# Substitutions in a minibinder against an RCK C-terminal domain-containing protein

Target, an RCK C-terminal domain-containing protein or one domain of it: MVKDRIADGRRIGQLLASELTGLQRGPLSEVSVVDADRDVDPTPEGAFAYRVTAADTEVAVVEVTPETARLVLSEGPVLVPERDDITTDGATVVVHSGAAVKAAVDVLEQTLSG

Starting minibinder, 76 residues: HLSPEEKEAIRKLYEHIKTLALVMPDFADIVEETGNVIVEYGIKDKEAVKAELRKLAKPEDHEFFDKLIDEVFASQ

Co-folded model of the target and the binder:
């Protein structure tokens, strides 16, 4: 059987980690993922998935819900473009689709640039 | 032989693969994402990549990296 899964925040969170660490430019070159829970079970409130550091300083925590990944930034508030697939709640960027992962990474990058 | 720029790209690939293994339980997902980065970084020489990764990785991880790179280059 093909590994069909309900499209969910866990997968969005995995894609987010890949995008965060796959780029080679600017302040993102110093970004790392630590304390990852590979087998996280999403919750409606947001289950802890991993931490994000830049030069060994925590800059975000990623949590997952059944349908979203939540990028909880250490510094906010932040603003994102008005889109159905990415929203904000203070310092939290809520990613509703894998299509919005790159936009979420751009937000983190802006906060690292100061 | 690899330029300093090519070695740096492979070092970044190594760090990225370690992150993928931390967050993705399915090897096939790691293969797919590694392939995307290899294309983005412009890495084309499979045997050179495997050799450089062996220098960076612990001996017990050499088979994992070898298998991963073989699968990535075998994929379209």
């Amino acid at each position: 059987m093909v590994k069909d899964r309900i499209a969910d925040g866990r997968r969005i969170g995995q894609l987010l980690a890949s995008e965060l660490t796959g780029l080679q430019r600017g302040p993102l070159s110093e970004v790392s993922v630590v304390d990852a829970d590979r087998d996280v079970d999403p919750t409606p409130e947001g289950a802890f998935a991993y931490r994000v550091t830049a030069a060994d300083t925590e800059v975000a925590v990623v949590e997952v819900t059944p349908e979203t990944a939540r990028l909880v930034l250490s510094e906010g508030p932040v603003l994102v473009p008005e889109r159905d697939d990415i929203t904000t709640d203070g310092a939290t960027v809520v990613v509703h689709s894998g299509a919005a992962v790159k936009a979420a990474v751009d937000v983190l990058e802006q906060t690292l640039s100061g | 032989h690899l330029s300093p720029e090519e070695k740096e790209a492979i070092r970044k690939l190594y760090e990225h693969i370690k992150t993928l293994a931390l967050v993705m339980p399915d090897f096939a997902d790691i293969v797919e994402e590694t392939g995307n980065v290899i294309v983005e970084y412009g890495i084309k020489d499979k045997e050179a990549v495997k050799a450089e990764l062996r220098k960076l990785a612990k001996p017990e991880d050499h088979e994992f990296f070898d298998k991963l790179i073989d699968e990535v280059f075998a994929s379209q």

The site is a helical stretch of the target running through Q14, S18 and G22, bordered by strand residues V33 and Y50 and loop residues Q24 and R38. The binder meets it with its first two helices and the loop between them. All structures here are computer models, and every effect on binding is predicted from them rather than measured. Each round alters the best design so far, the incumbent.

## Round 1: H to P at position 1, N to W at position 36

Predicted affinity rises, and both substitutions are kept. On helix 2, N36 has no lasting contact, whereas tryptophan lies against target E19, G22 and L23. Position 1 stays out of the interface, so surface buried by the indole is the likelier cause, though neither change is tested alone.

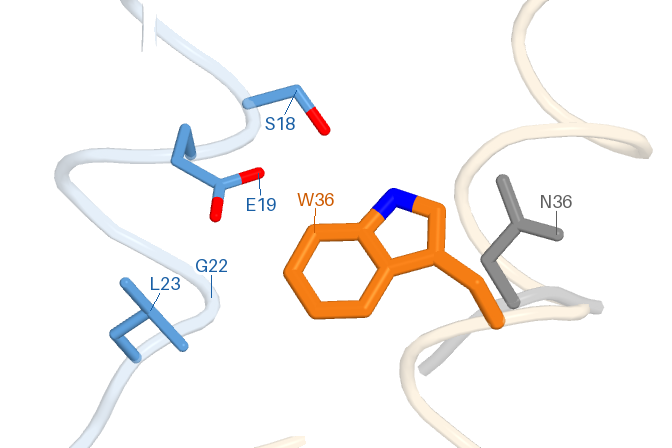
N to W at position 36, with the old side chain gray, the new one orange, and target S18, E19, G22 and L23 blue. Dashes in these pictures mark polar contacts in a single prediction; the text follows the consensus of the predictions, so the two can differ.

## Round 2: V to E at position 23, D to E at position 29

Predicted binding is far weaker, and the incumbent stands. Binder V23, ending helix 1, sits against target A17 and hydrogen-bonds through its backbone to target Q14, while binder D29 pairs with target R11. The variant cannot be placed reliably; burying a carboxylate in valine's place may be the trouble.

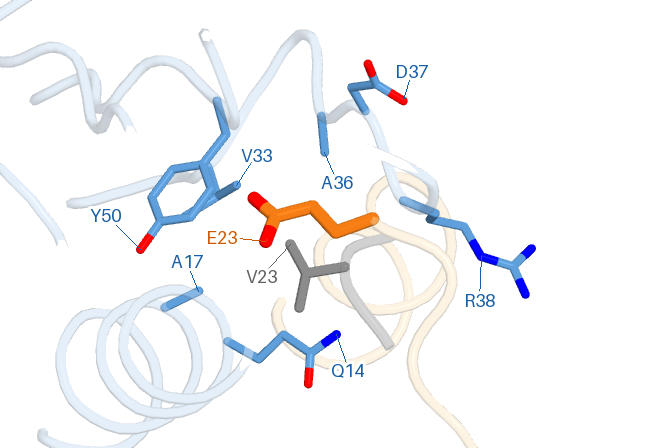
V to E at position 23, overlaid on the earlier pose, with target Q14, A17, V33 and Y50.

## Round 3: V to L at position 37

This is predicted to boost binding and is carried forward. Valine on helix 2 only grazes target G22, and leucine only grazes target S18. The benefit may come from a shift in seating: binder R11 now hydrogen-bonds to target Q24, and binder K12 moves from there to target L23.

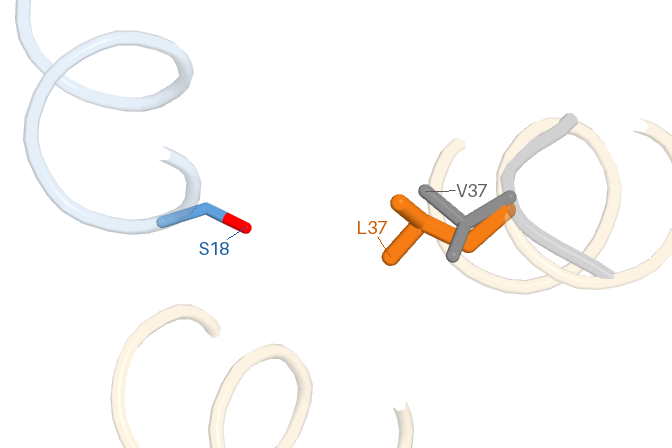
V to L at position 37 near target S18, with the old binder overlaid on the new pose.

## Round 4: K to A at position 12

Predicted affinity falls sharply, so lysine stays. It reaches from helix 1 to target L23, whereas alanine just brushes target G22. Binder R11 also loses target Q24, and binder E33 its salt bridge to target R11. A methyl group may be too small to support this edge of the interface.

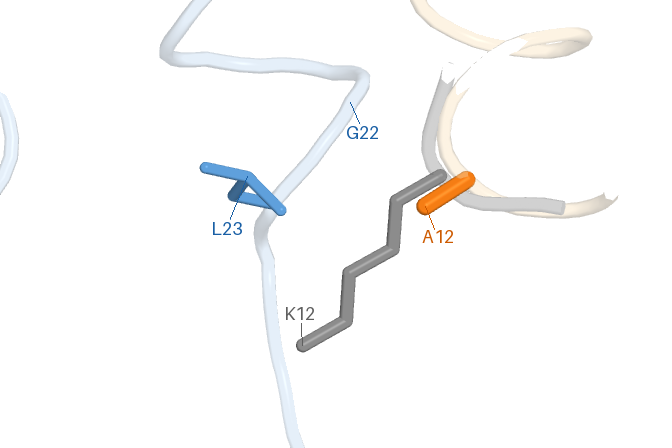
K to A at position 12, with target G22 and L23.

## Round 5: R to L at position 11

Leucine is predicted to be very damaging and is dropped. The arginine, on helix 1, rests against target Q24 and hydrogen-bonds to it; leucine finds no stable partner. Binder K12, H16 and T19 also lose packing, which suggests a disturbance along the helix beyond the missing bond.

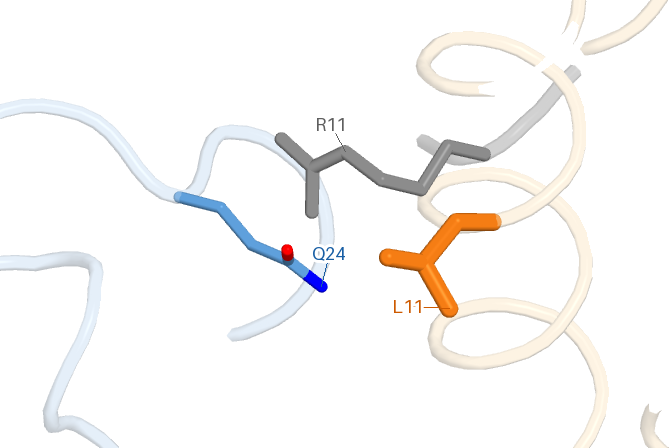
R to L at position 11, with target Q24.

## Round 6: H to L at position 16, V to F at position 23

The pair is predicted to diminish binding greatly and is discarded. Binder H16, midway along helix 1, hydrogen-bonds to the side chain and backbone of target S18, and binder V23 fits against target Q14 and A17. No dependable pose emerges for the variant. Leucine cannot make those bonds and phenylalanine may be too bulky, so either could be responsible.

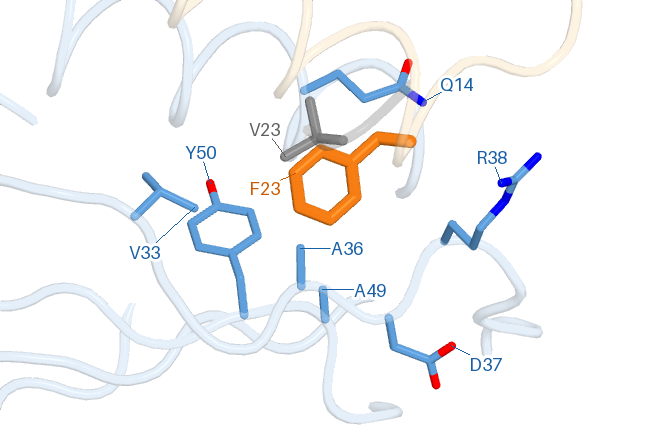
V to F at position 23, with target Q14, V33, R38 and Y50.

## Round 7: E to Y at position 15

Predicted binding is stronger, and tyrosine joins the incumbent. Old and new side chains both lean from helix 1 onto target Q24. An aromatic ring may cover that glutamine better than a carboxylate does, but the unchanged contacts leave the gain unexplained.

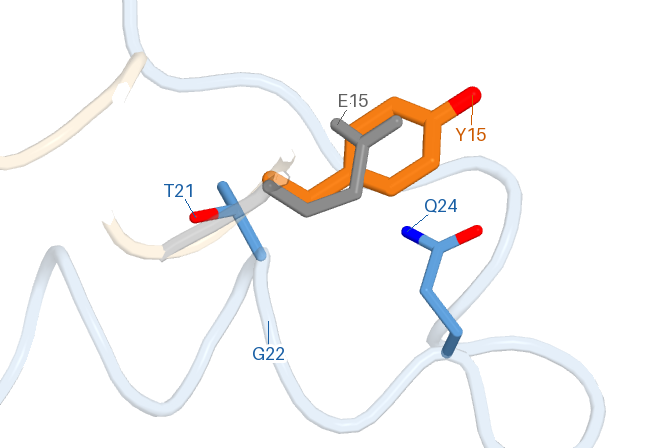
E to Y at position 15, with target T21, G22 and Q24.

## Round 8: P to E at position 25

Predicted affinity hardly moves, and proline is retained. In the binder's loop it rests on target R38, while glutamate ends up near the negative charge of target D39. Solvent may soften that repulsion.

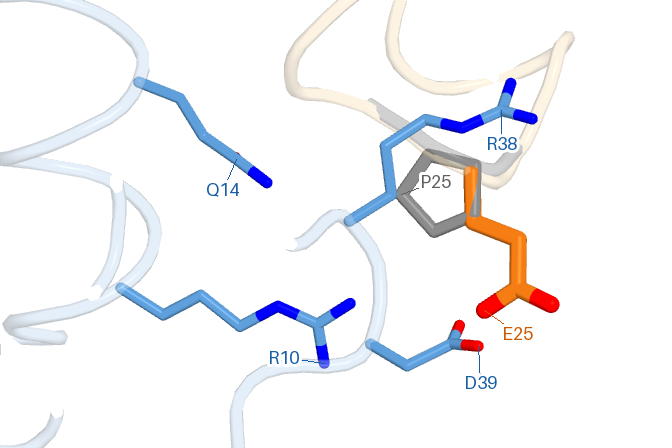
P to E at position 25, with target R38 and D39.

## Round 9: K to N at position 12, E to Q at position 32

Together these are predicted to be harmless, but the incumbent remains. Asparagine trades lysine's packing for hydrogen bonds to the backbone of target G22 and L23, perhaps supplying a hold that alanine lacks. On helix 2, glutamine gives up only a glancing contact with target R11.

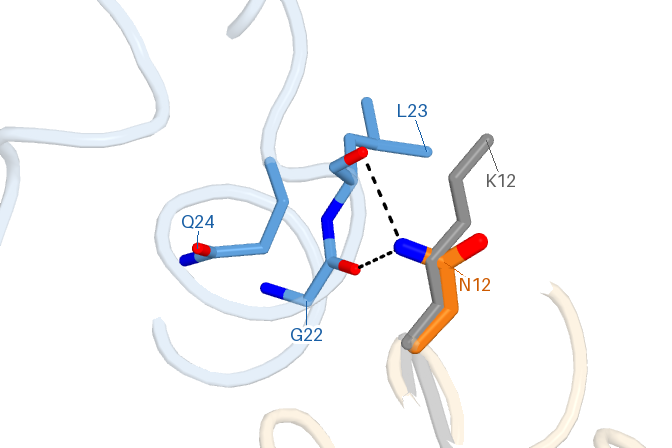
K to N at position 12, with target G22, L23 and Q24.

## Round 10: D to E at position 29, T to V at position 34

Predicted binding is about the same, and neither helix 2 substitution is adopted. E29 preserves the salt bridge to target R11, although binder E33 loses its own, and position 34 has no steady partner either way. By inference, this points to position 23 as the problem in round 2.

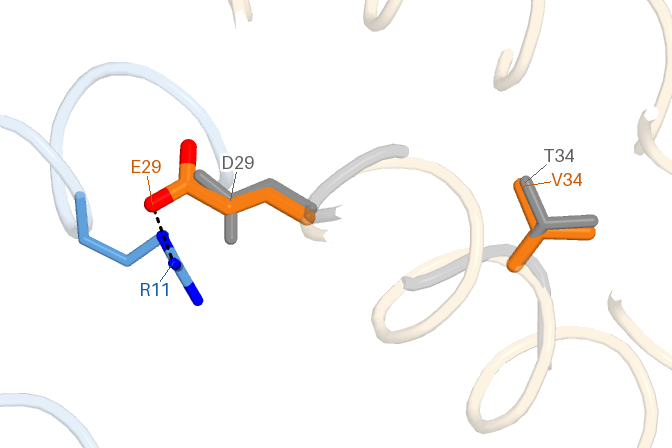
D to E at position 29 and T to V at position 34, with target R11.

## Round 11: M to Q at position 24

Glutamine is predicted to be harmful, so methionine stays. From the binder's loop, M24 lies across target R11 and Q14. Glutamine keeps the backbone bond to target R38 and adds a hydrogen bond to target Q14, but no longer covers the target's R11. Nonpolar packing seems worth more here than the added polar bond.

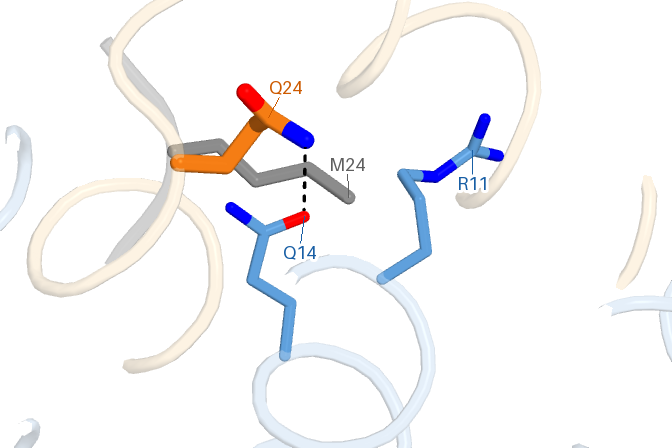
M to Q at position 24, with target R11 and Q14.

## Round 12: E to R at position 33, Y to I at position 41

Predicted affinity falls steeply, and both are rejected. Binder E33 forms salt bridges from helix 2 to target K3 and R11; arginine pairs instead with target E19, still touching target L15. Isoleucine loses tyrosine's faint contact with target G22 and L23. Positive charge beside basic target residues is the more plausible cause, though it is not isolated.

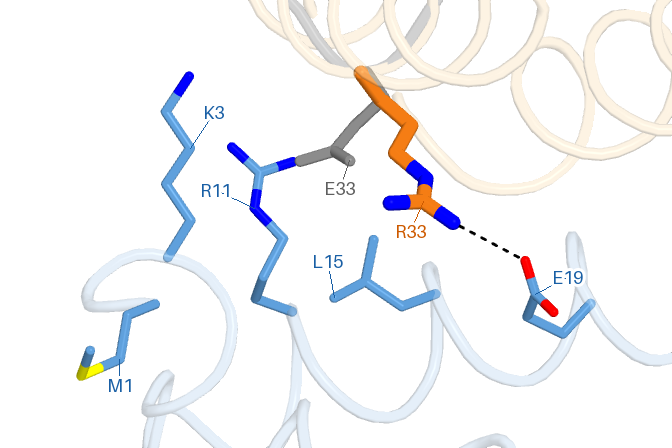
E to R at position 33, with target K3, R11, L15 and E19.

## Round 13: P to G at position 25

Glycine is predicted to be tolerated, without displacing the incumbent. Proline's packing against target R38 dwindles to a light touch, and binder M24 loses its backbone bond to that residue. As in round 8, the proline ring appears dispensable.

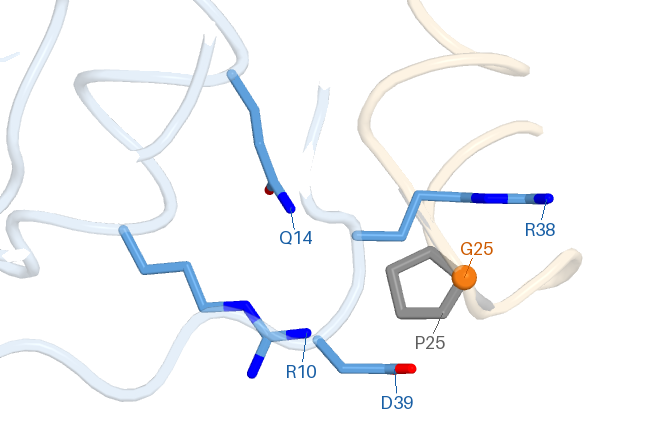
P to G at position 25, with target R38 and D39.

## Round 14: K to L at position 12

Predicted affinity holds level, and lysine remains. Leucine packs against target Q24 instead of target L23, so position 12 seems to need some contact more than a charge. Binder R11 loses target Q24 at no evident cost, suggesting that this loss alone does not explain rounds 4 and 5.

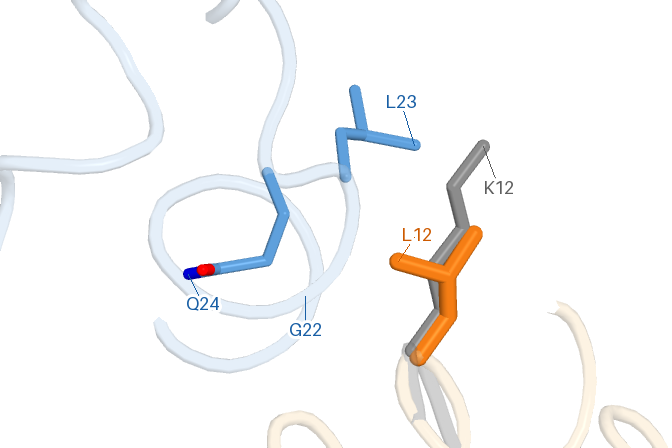
K to L at position 12, with target G22, L23 and Q24.

## Round 15: L to K at position 20, Y to F at position 41

This combination is predicted to be severely damaging and is set aside. Binder L20 on helix 1 covers target S18, while binder Y41 only skims target G22 and L23. Without a trustworthy pose for the variant, the cause is uncertain, but burying a lysine looks costlier than removing a peripheral hydroxyl.

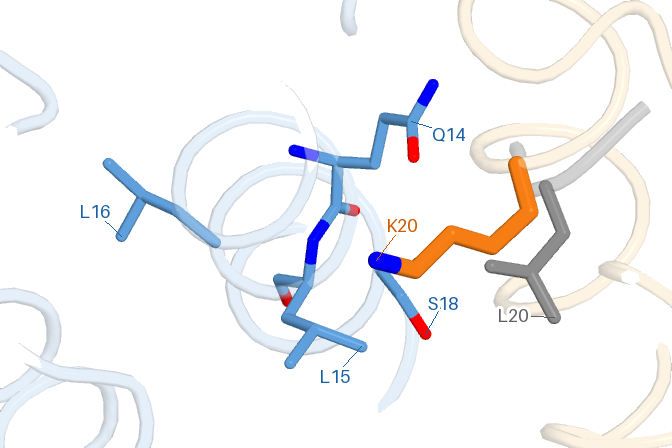
L to K at position 20, overlaid on the earlier pose, with target Q14, L15 and S18.

## Round 16: A to D at position 21

Little changes in predicted binding, so alanine is kept. It scarcely reaches target R38 from helix 1, whereas aspartate makes a backbone hydrogen bond to it. Binder E33 meanwhile loses its salt bridge to target R11, possibly offsetting any gain.

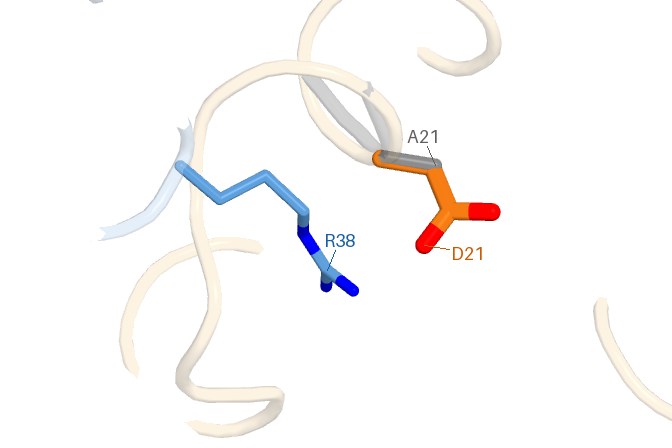
A to D at position 21, with target R38.

## Round 17: Y to H at position 15, M to N at position 24

Predicted binding is weaker, and the incumbent holds. Histidine still rests on target Q24, as tyrosine does. Asparagine behaves like glutamine in round 11, hydrogen-bonding to target Q14 but losing the packing against target R11. The parallel implicates position 24 without clearing position 15.

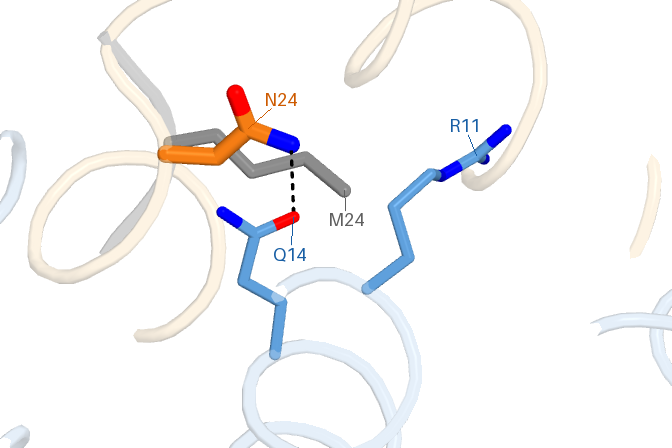
M to N at position 24, with target R11 and Q14.

## Round 18: L to G at position 22

The substitution is predicted to be harmless but is not taken up. Leucine, late in helix 1, makes only marginal contact with target V33, A36 and R38, and glycine still brushes the latter two. The side chain apparently adds little.

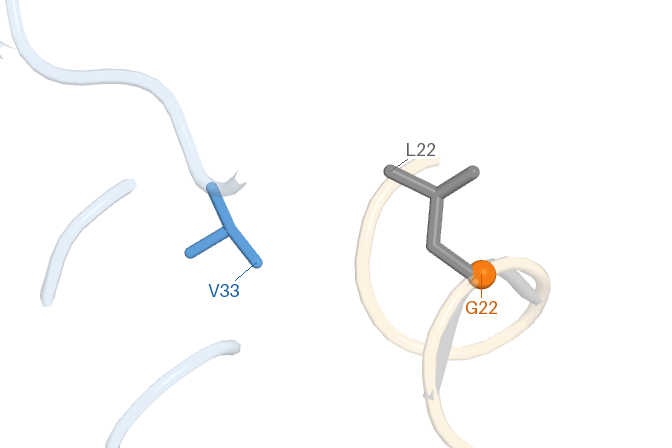
L to G at position 22, with target V33.

## The final design and what the target wants

The best design overall is the incumbent from round 7: PLSPEEKEAIRKLYYHIKTLALVMPDFADIVEETGWLIVEYGIKDKEAVKAELRKLAKPEDHEFFDKLIDEVFASQ

It carries P1, Y15, W36 and L37, and its predicted binding is far stronger than at the start, with a confidently modelled interface. Binder W36 now lies against target K3, so its round 1 partners are not fixed.

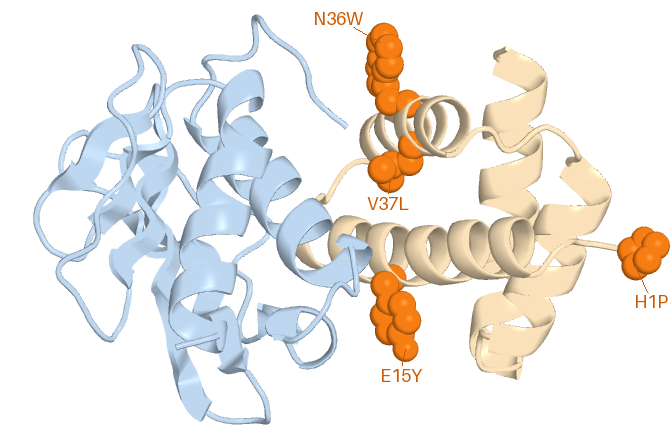
The final complex, with the target pale blue, the binder pale orange, and side chains that differ from the start as orange spheres.

The predictions favor a first helix with arginine at 11, tyrosine at 15 against target Q24, and a residue at 12 large enough to engage target G22, L23 or Q24; lysine, asparagine and leucine all serve. The loop does better with methionine at 24 than with an amide, and helix 2 with leucine at 37. On the less direct evidence of paired substitutions, they also favor hydrogen-bonding H16 and nonpolar L20 over target S18, compact V23 against target A17, a large aromatic at 36, and acidic residues at 29 and 33 facing the target's basic patch around R11.

Binder positions 21, 22 and 25 tolerate the changes tried. The predictions argue against alanine at 12 and leucine at 11, and probably against charge at 20 or 23, bulk at 23, and positive charge at 33.